Biochemist: This site mixes greasy side chains with charged ones, spread over helices, strands and loops. How does a nanobody cover the nonpolar parts without stranding polar groups? The target is an Arm DNA-binding domain-containing protein from Sphingomonadaceae, possibly just one domain of it.

Target: MVLTDTAIRNAKPADKPYKVTDSQGLYLLVNPRGSKLWRIKYRIDGVERKLSLGAYPEITLAEARAARDVKRRSKGTPDRRRRGTPFSDNMMLVC

Starting nanobody: QVQLQESGGGLVQPGGSLRLSCAASGTGSLSSNVGWYRQAPGKERELVASIINNRIPIYAESVEGRFTISRDNVKNTLYLQMNSLKPEDTAMYYCRDFYTRSWGQGTQVTVSS

Structure prediction before any mutation:
């Protein structure tokens, strides 16, 4: 199940912060004072990391999803799967 | 075909501030998807902050509220304002263009008493 704007608007503050999950690491953190903050979680070397994107509605659901998709393709930190070589950058350098 | 050059690193006391710059040159401009990474000795390079689609700033949780990413599309330059620096922020800082996959050479930031 994926998030909708209606579900986000209807997510009411509670006594403690809680998460409303979209998919692929994107979620909305609903704080007791009413702020709704976008977060992306991901793993690197088995350790979970979290990224902050800003608040709904200033950052829309569509924008948060686009940022998640770019981040997933970028892999955050270069890792062994990307071959991580700067070789193509070096080939584009002109003395 | 973009070349990236970081600057603005240095030695600073805890609680201090630095502003990093990443100037792009060559035949192209910085893309809409750019960011800053850092690498401490013996650790993997990690994302610090990025701008996605020229609009959406993203921050690692460890720097949220202390660091601010920005860009100047006229000067073709990416910035990282670093406030309230901690010893844990000591690392080589790199800028990257996510479209071209270009990296800069890095600028050293050292935070020590």
């Amino acid at each position: 199940m994926v998030l909708t704007d209606t579900a986000i608007r209807n997510a009411k503050p509670a006594d403690k912060p809680y998460k409303v999950t979209d998919s692929q690491g994107l979620y909305l953190l609903v704080n007791p004072r009413g702020s709704k903050l976008w977060r992306i979680k991901y793993r690197i070397d088995g350790v979970e990391r979290k990224l902050s994107l800003g608040a709904y509605p200033e950052i829309t659901l569509a924008e948060a999803r686009a940022a998640r998709d770019v981040k997933r393709r970028s892999k955050g930190t270069p890792d062994r799967r990307r071959r991580g070589t700067p070789f193509s950058d070096n080939m584009m350098l002109v003395c | 075909q973009v070349q990236l050059q970081e600057s603005g690193g240095g030695l600073v006391q805890p609680g201090g501030s630095l502003r990093l710059s990443c100037a792009a040159s060559g035949t192209g401009s910085l893309s809409s998807n750019v960011g800053w990474y850092r690498q401490a000795p013996g650790k993997e390079r990690e994302l610090v902050a990025s701008i996605i689609n020229n609009r959406i700033p993203i921050y690692a949780e460890s720097v949220e509220g202390r660091f601010t990413i920005s860009r100047d599309n006229v000067k073709n330059t990416l910035y990282l304002q670093m406030n309230s620096l901690k010893p844990e922020d000591t690392a080589m800082y790199y800028c990257r263009d996510f479209y071209t996959r270009s990296w800069g050479q890095g600028t050293q930031v050292t935070v020590s008493s």

Structural biologist: All structures and effects here come from computation, not experiment. Numbering runs sequentially along each chain, without an antibody scheme. Each trial makes one change to the template, the best design so far.

Biochemist: What does Ile52Thr do in the binder's CDR2?

Structural biologist: It is predicted to be harmful. Ile52 rests against Ala67 and Val70 on a target helix, and with threonine no reliable complex emerges. Threonine keeps the branched shape, but is smaller and probably too polar for that patch.

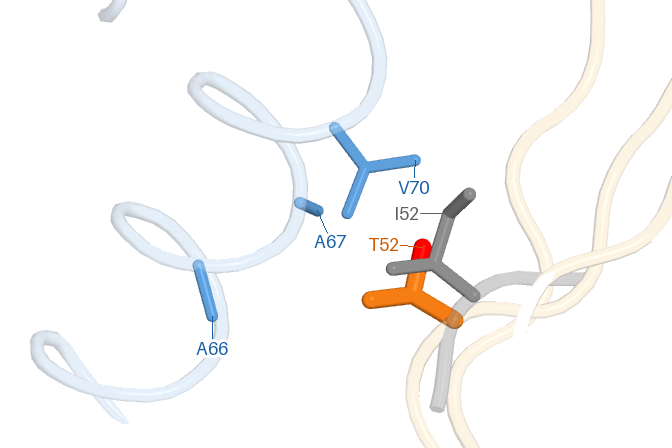
Ile52Thr beside target Ala66, Ala67 and Val70, with the old side chain gray, the new one orange and target residues blue. The close-ups each come from a single predicted structure, whose polar contacts are dashed; the discussion ignores those that don't recur across predictions.

Biochemist: And Ile52Leu?

Structural biologist: It ranks far lower, again without a dependable binding arrangement. Leucine is just as large and greasy but branches farther from the backbone, so the fit against target Ala67 and Val70 seems to depend on shape.

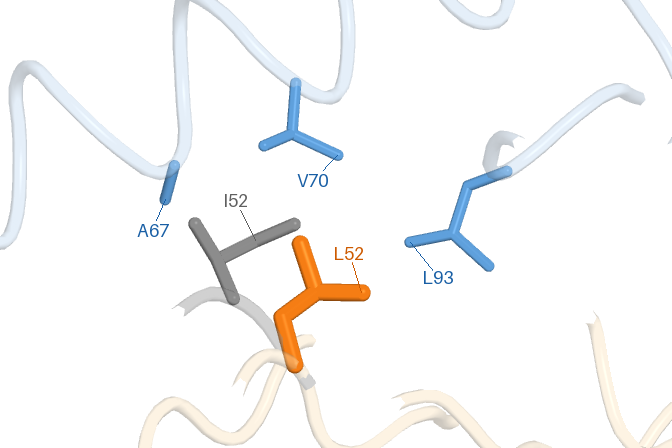
Ile52Leu near target Ala67, Val70 and Leu93.

Biochemist: What about Arg55Gly, in the same loop?

Structural biologist: It is predicted to be very damaging. Arg55 forms a salt bridge with target Glu63. Glycine removes the charge and may loosen the loop, and the binder's placement becomes uncertain.

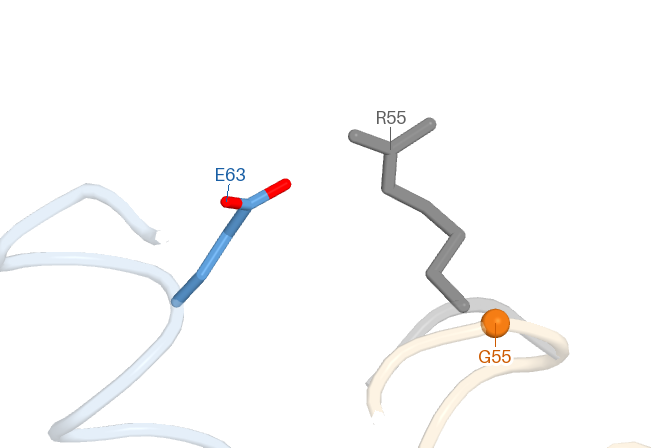
Arg55Gly, overlaid on the template's complex, with target Glu63.

Biochemist: How does Asn33Met fare in CDR1?

Structural biologist: It comes out far behind in the prediction. Asn33 lies against target Val70. Methionine might seem a natural partner for valine, but it yields no convincing complex, perhaps because it is too long.

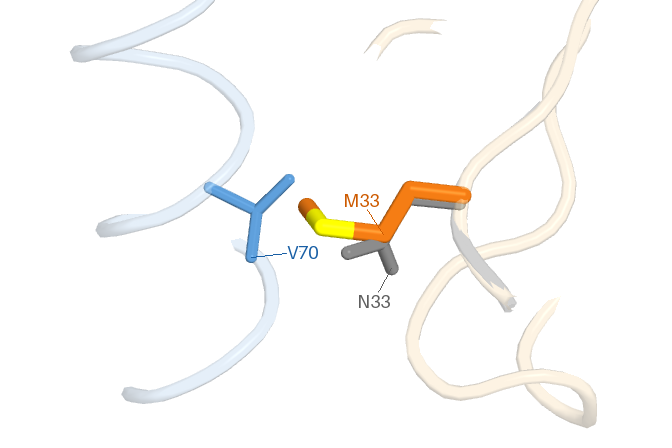
Asn33Met, superimposed on the template's complex, with target Val70.

Biochemist: Back in CDR2, Ile58Ser?

Structural biologist: That ranks far lower. Ile58 covers Leu51 and Leu53 on a target strand. A small, polar serine would presumably leave them poorly covered, and no clear docking remains.

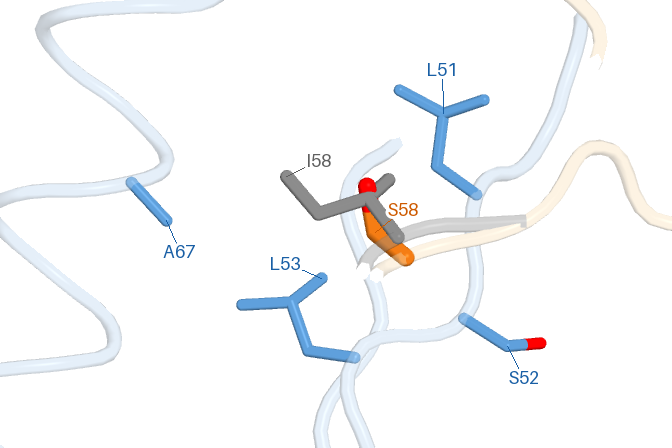
Ile58Ser, placed on the template's complex, with target Leu51, Ser52, Leu53 and Ala67.

Biochemist: And Ile58Asn?

Structural biologist: It is predicted to be very harmful too, with no trustworthy complex. Asparagine is nearer isoleucine's size, but the target's leucine side chains offer its amide no hydrogen bonds.

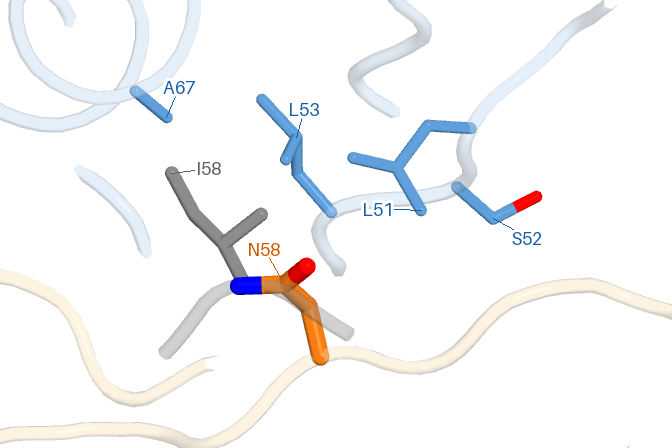
Ile58Asn near target Leu51, Ser52, Leu53 and Ala67.

Biochemist: What happens with Arg101His in CDR3?

Structural biologist: It is predicted to be tolerated, ranking about level, so the template stays. Arginine only grazes target Asp89 and histidine only grazes Met91, suggesting a peripheral position here. The binder shifts, and its Glu64 loses a salt bridge to target Arg39.

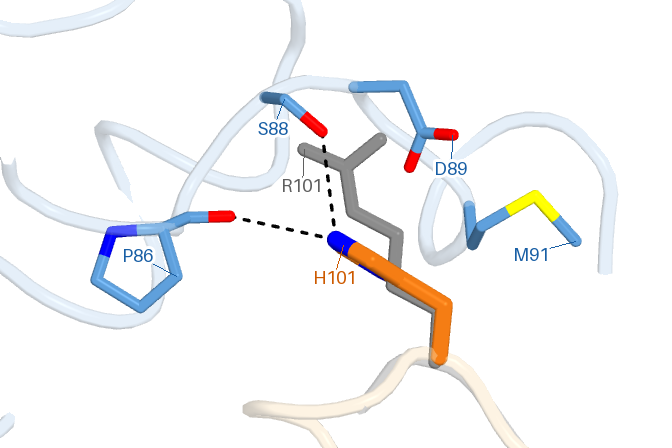
Arg101His, with the template laid onto the new complex, near target Pro86, Ser88, Asp89 and Met91.

Biochemist: What does Ile52Ser do?

Structural biologist: It ranks far lower and leaves the docking unresolved. Serine has little carbon to offer target Ala67 and Val70. With threonine and leucine, it suggests that this spot needs both nonpolar bulk and isoleucine's shape.

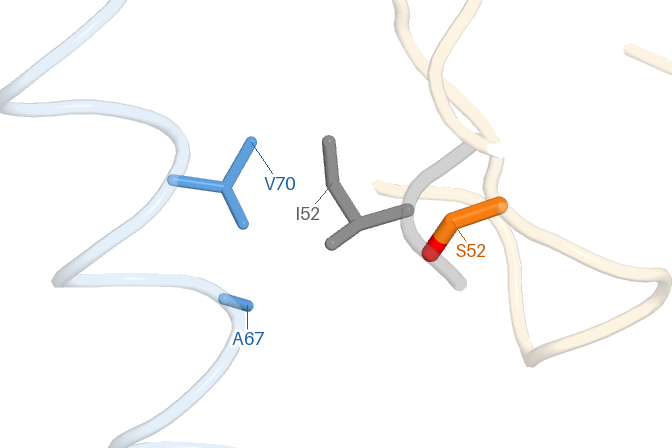
Ile52Ser, overlaid on the template's complex, with target Ala67 and Val70.

Biochemist: And Phe98Met in CDR3?

Structural biologist: It is predicted to be helpful and becomes the template. Phenylalanine only brushes target Val70 and Ser74, whereas methionine settles against Ser74. A flexible chain may follow this surface better than a rigid ring. The binder shifts and gives up the salt bridge from its Glu64 to target Arg39, which is apparently dispensable.

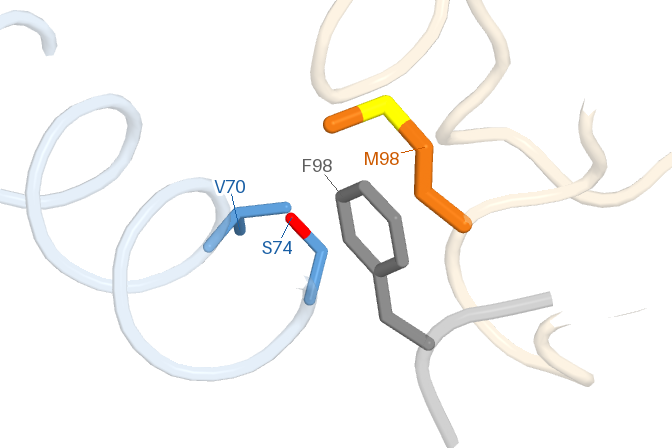
Phe98Met beside target Val70 and Ser74.

Biochemist: How about Asn33Gln in CDR1?

Structural biologist: It comes out behind in the prediction. The binder moves, and glutamine finds no lasting contact to replace asparagine's with target Val70. The amide is retained, so length is the likely problem, as with methionine.

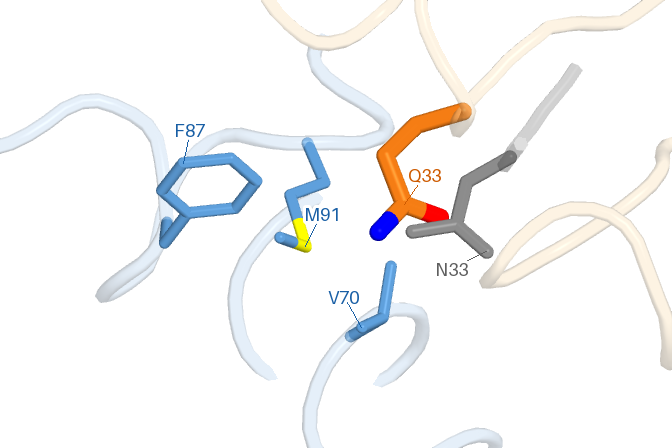
Asn33Gln near target Val70, Phe87 and Met91.

Biochemist: What of Tyr59His in CDR2?

Structural biologist: It is predicted to be harmless but no gain, so the template is unchanged. Although the binder shifts, either residue hydrogen-bonds to target Ser52, backbone to backbone. That bond needs no particular ring.

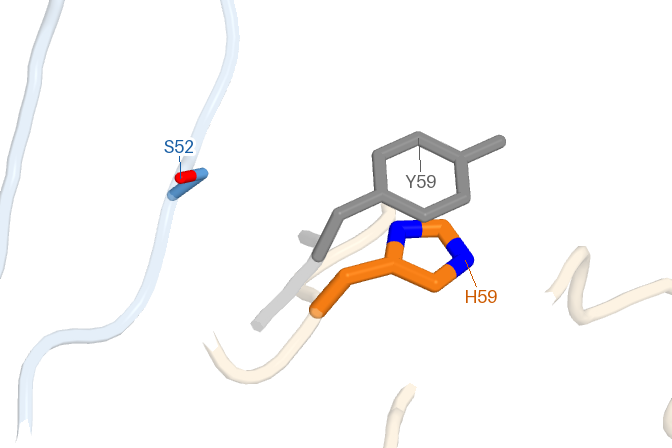
Tyr59His beside target Ser52.

Biochemist: And Ile56Pro, in that loop?

Structural biologist: It is predicted to be severely damaging. Ile56 nestles against target Ile59 and Glu63, and with proline no credible complex appears. Proline has less reach and restricts the backbone, and either could be responsible.

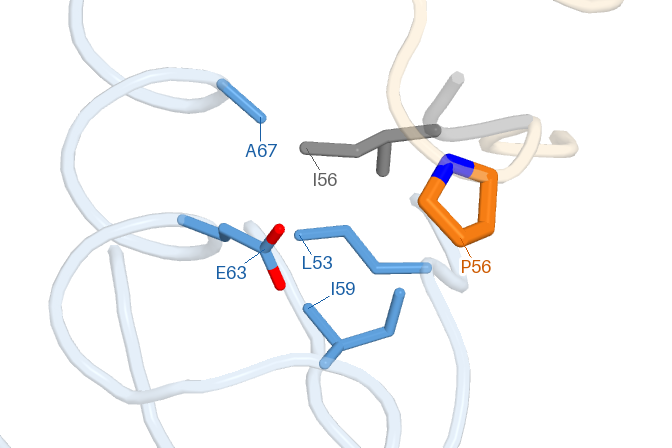
Ile56Pro, set onto the template's complex, with target Leu53, Ile59, Glu63 and Ala67.

Biochemist: What does Ile58Met do?

Structural biologist: It ranks higher and is carried forward. The binder shifts, yet methionine touches the same target Leu51 and Leu53, so the contacts alone don't explain the gain. Unlike serine and asparagine it stays nonpolar, and its flexibility may allow a closer fit.

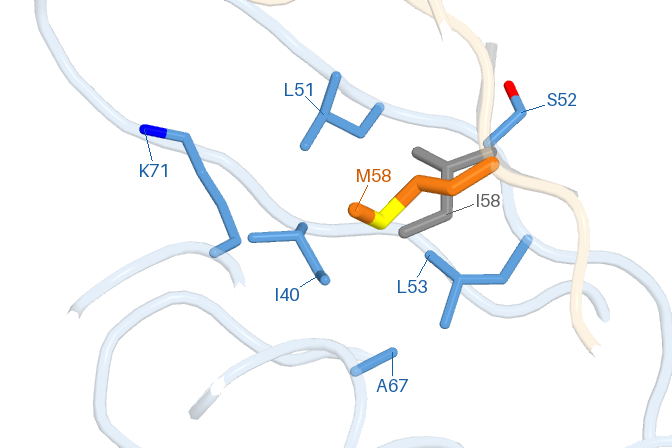
Ile58Met among target Ile40, Leu51, Ser52, Leu53, Ala67 and Lys71.

Biochemist: And next door, Tyr59Met?

Structural biologist: It is predicted to be advantageous and joins the template. The backbone bond to target Ser52 persists, while the binder's Met58 trades target Leu51 for Ala67 and Lys71. The benefit may be indirect, letting that neighbor lean toward the helix.

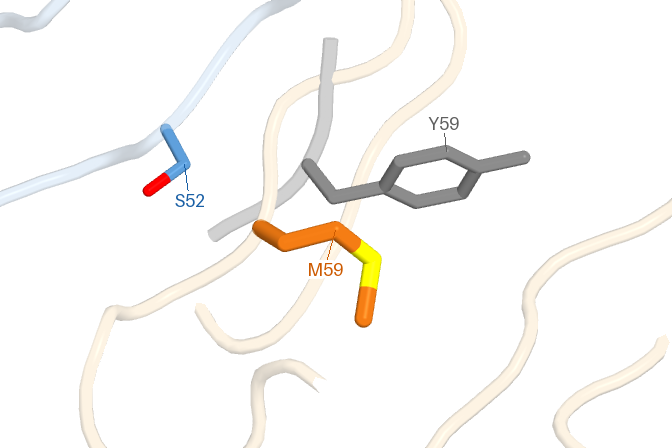
Tyr59Met beside target Ser52.

Biochemist: How does Asn53Arg fare, also in CDR2?

Structural biologist: It ranks about level and is not kept. Arginine lies against target Ala66, which asparagine hardly reaches. However, the binder shifts and its framework Trp103 leaves target Pro78, so gain and loss may cancel.

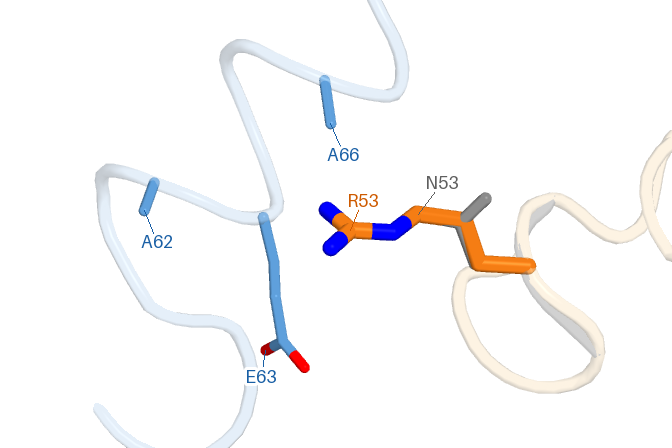
Asn53Arg, with the template laid onto the new complex, near target Ala62, Glu63 and Ala66.

Biochemist: What about Met59Pro?

Structural biologist: It comes out far behind in the prediction. The backbone bond to target Ser52 disappears, and proline merely skims Leu51 and Ser52. Unlike tyrosine, histidine and methionine, proline has no backbone NH, a likely cause. The binder also moves, and its Arg96, Met98 and Arg101 lose hydrogen bonds to target Lys75, Ser74 and Arg73, respectively.

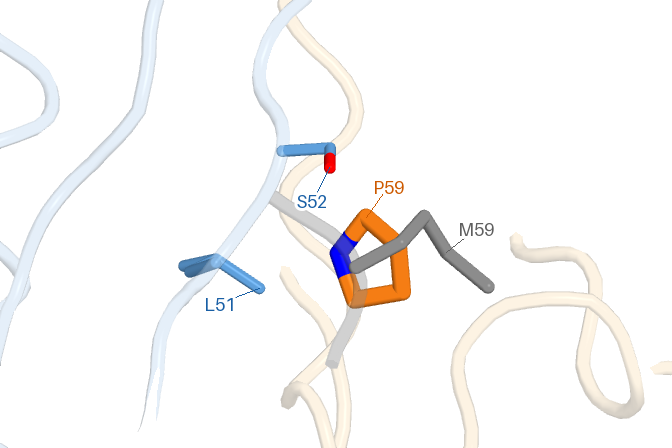
Met59Pro beside target Leu51 and Ser52.

Biochemist: And Pro57Lys in CDR2?

Structural biologist: It is predicted to be tolerated, with no real gain, so proline stays. Both residues only brush the target around Ser52 and Leu53, which may explain the indifference. Nearby, the binder's Ile56 exchanges target Ile59 for Ala67, and its Arg55 lies less snugly against target Glu63.

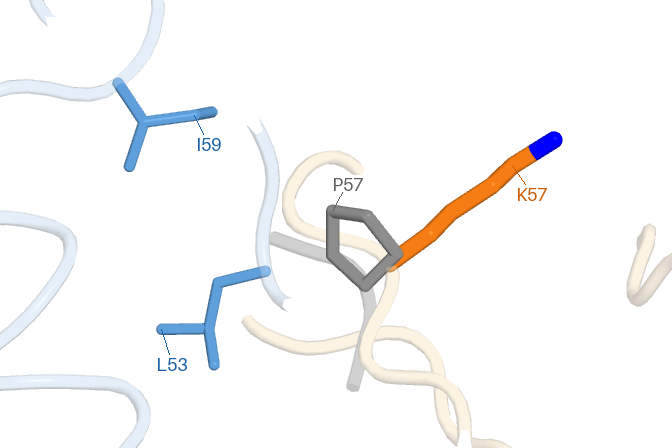
Pro57Lys near target Leu53 and Ile59.

Biochemist: What does Arg55Glu do?

Structural biologist: It ranks far lower, with no reliable docking. In this template, Arg55 lies along target Glu63, forms a salt bridge with it and hydrogen-bonds to the backbone of target Glu58. Glutamate can replace neither bond and would face a like charge. Since glycine also ranks far lower, losing arginine probably matters even without repulsion.

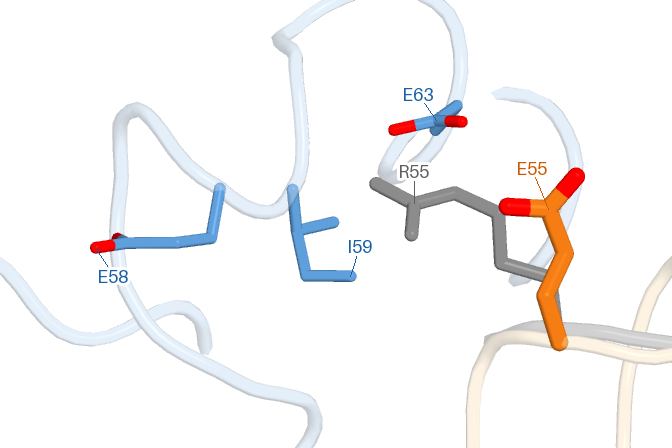
Arg55Glu, overlaid on the template's complex, with target Glu58, Ile59 and Glu63.

Biochemist: Which design is best overall?

Structural biologist: The one carrying Ile58Met + Tyr59Met + Phe98Met. It ranks far higher than the start and its interface is predicted with confidence, though whether it really binds is unknown.

Final nanobody: QVQLQESGGGLVQPGGSLRLSCAASGTGSLSSNVGWYRQAPGKERELVASIINNRIPMMAESVEGRFTISRDNVKNTLYLQMNSLKPEDTAMYYCRDMYTRSWGQGTQVTVSS

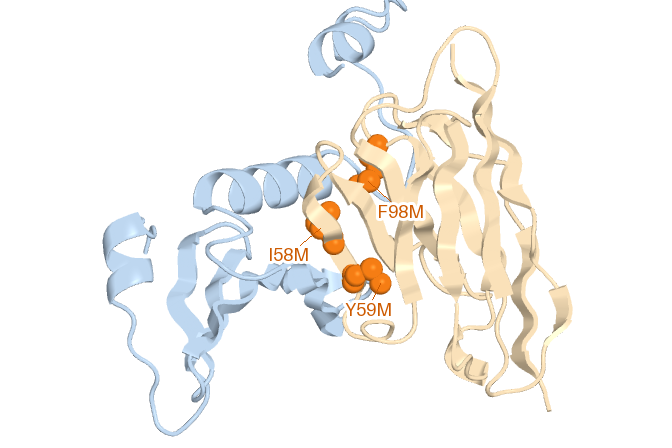
The whole final complex, with the target pale blue, the binder pale orange and side chains that differ from the start as orange spheres.

Biochemist: So what does this target want from a binder?

Structural biologist: The predictions favor an interface built around CDR2. That means isoleucine at binder position 52 against target Ala67 and Val70, arginine at 55 for target Glu63, and isoleucine kept at 56. Position 58 needs a nonpolar chain, with methionine the best tried, reaching target Leu53, Ala67 and Lys71. Position 59 needs a backbone able to bond with target Ser52, and methionine again does best.

Outside CDR2, they favor the short asparagine at binder position 33 and a flexible methionine at 98, both against target Val70, with Met98 also meeting target Ser74. Binder positions 53, 57 and 101 each accept the alternative tried. The things to avoid are polar residues at 52 or 58, leucine at 52, longer chains at 33, a lost or reversed charge at 55, and proline at 56 or 59.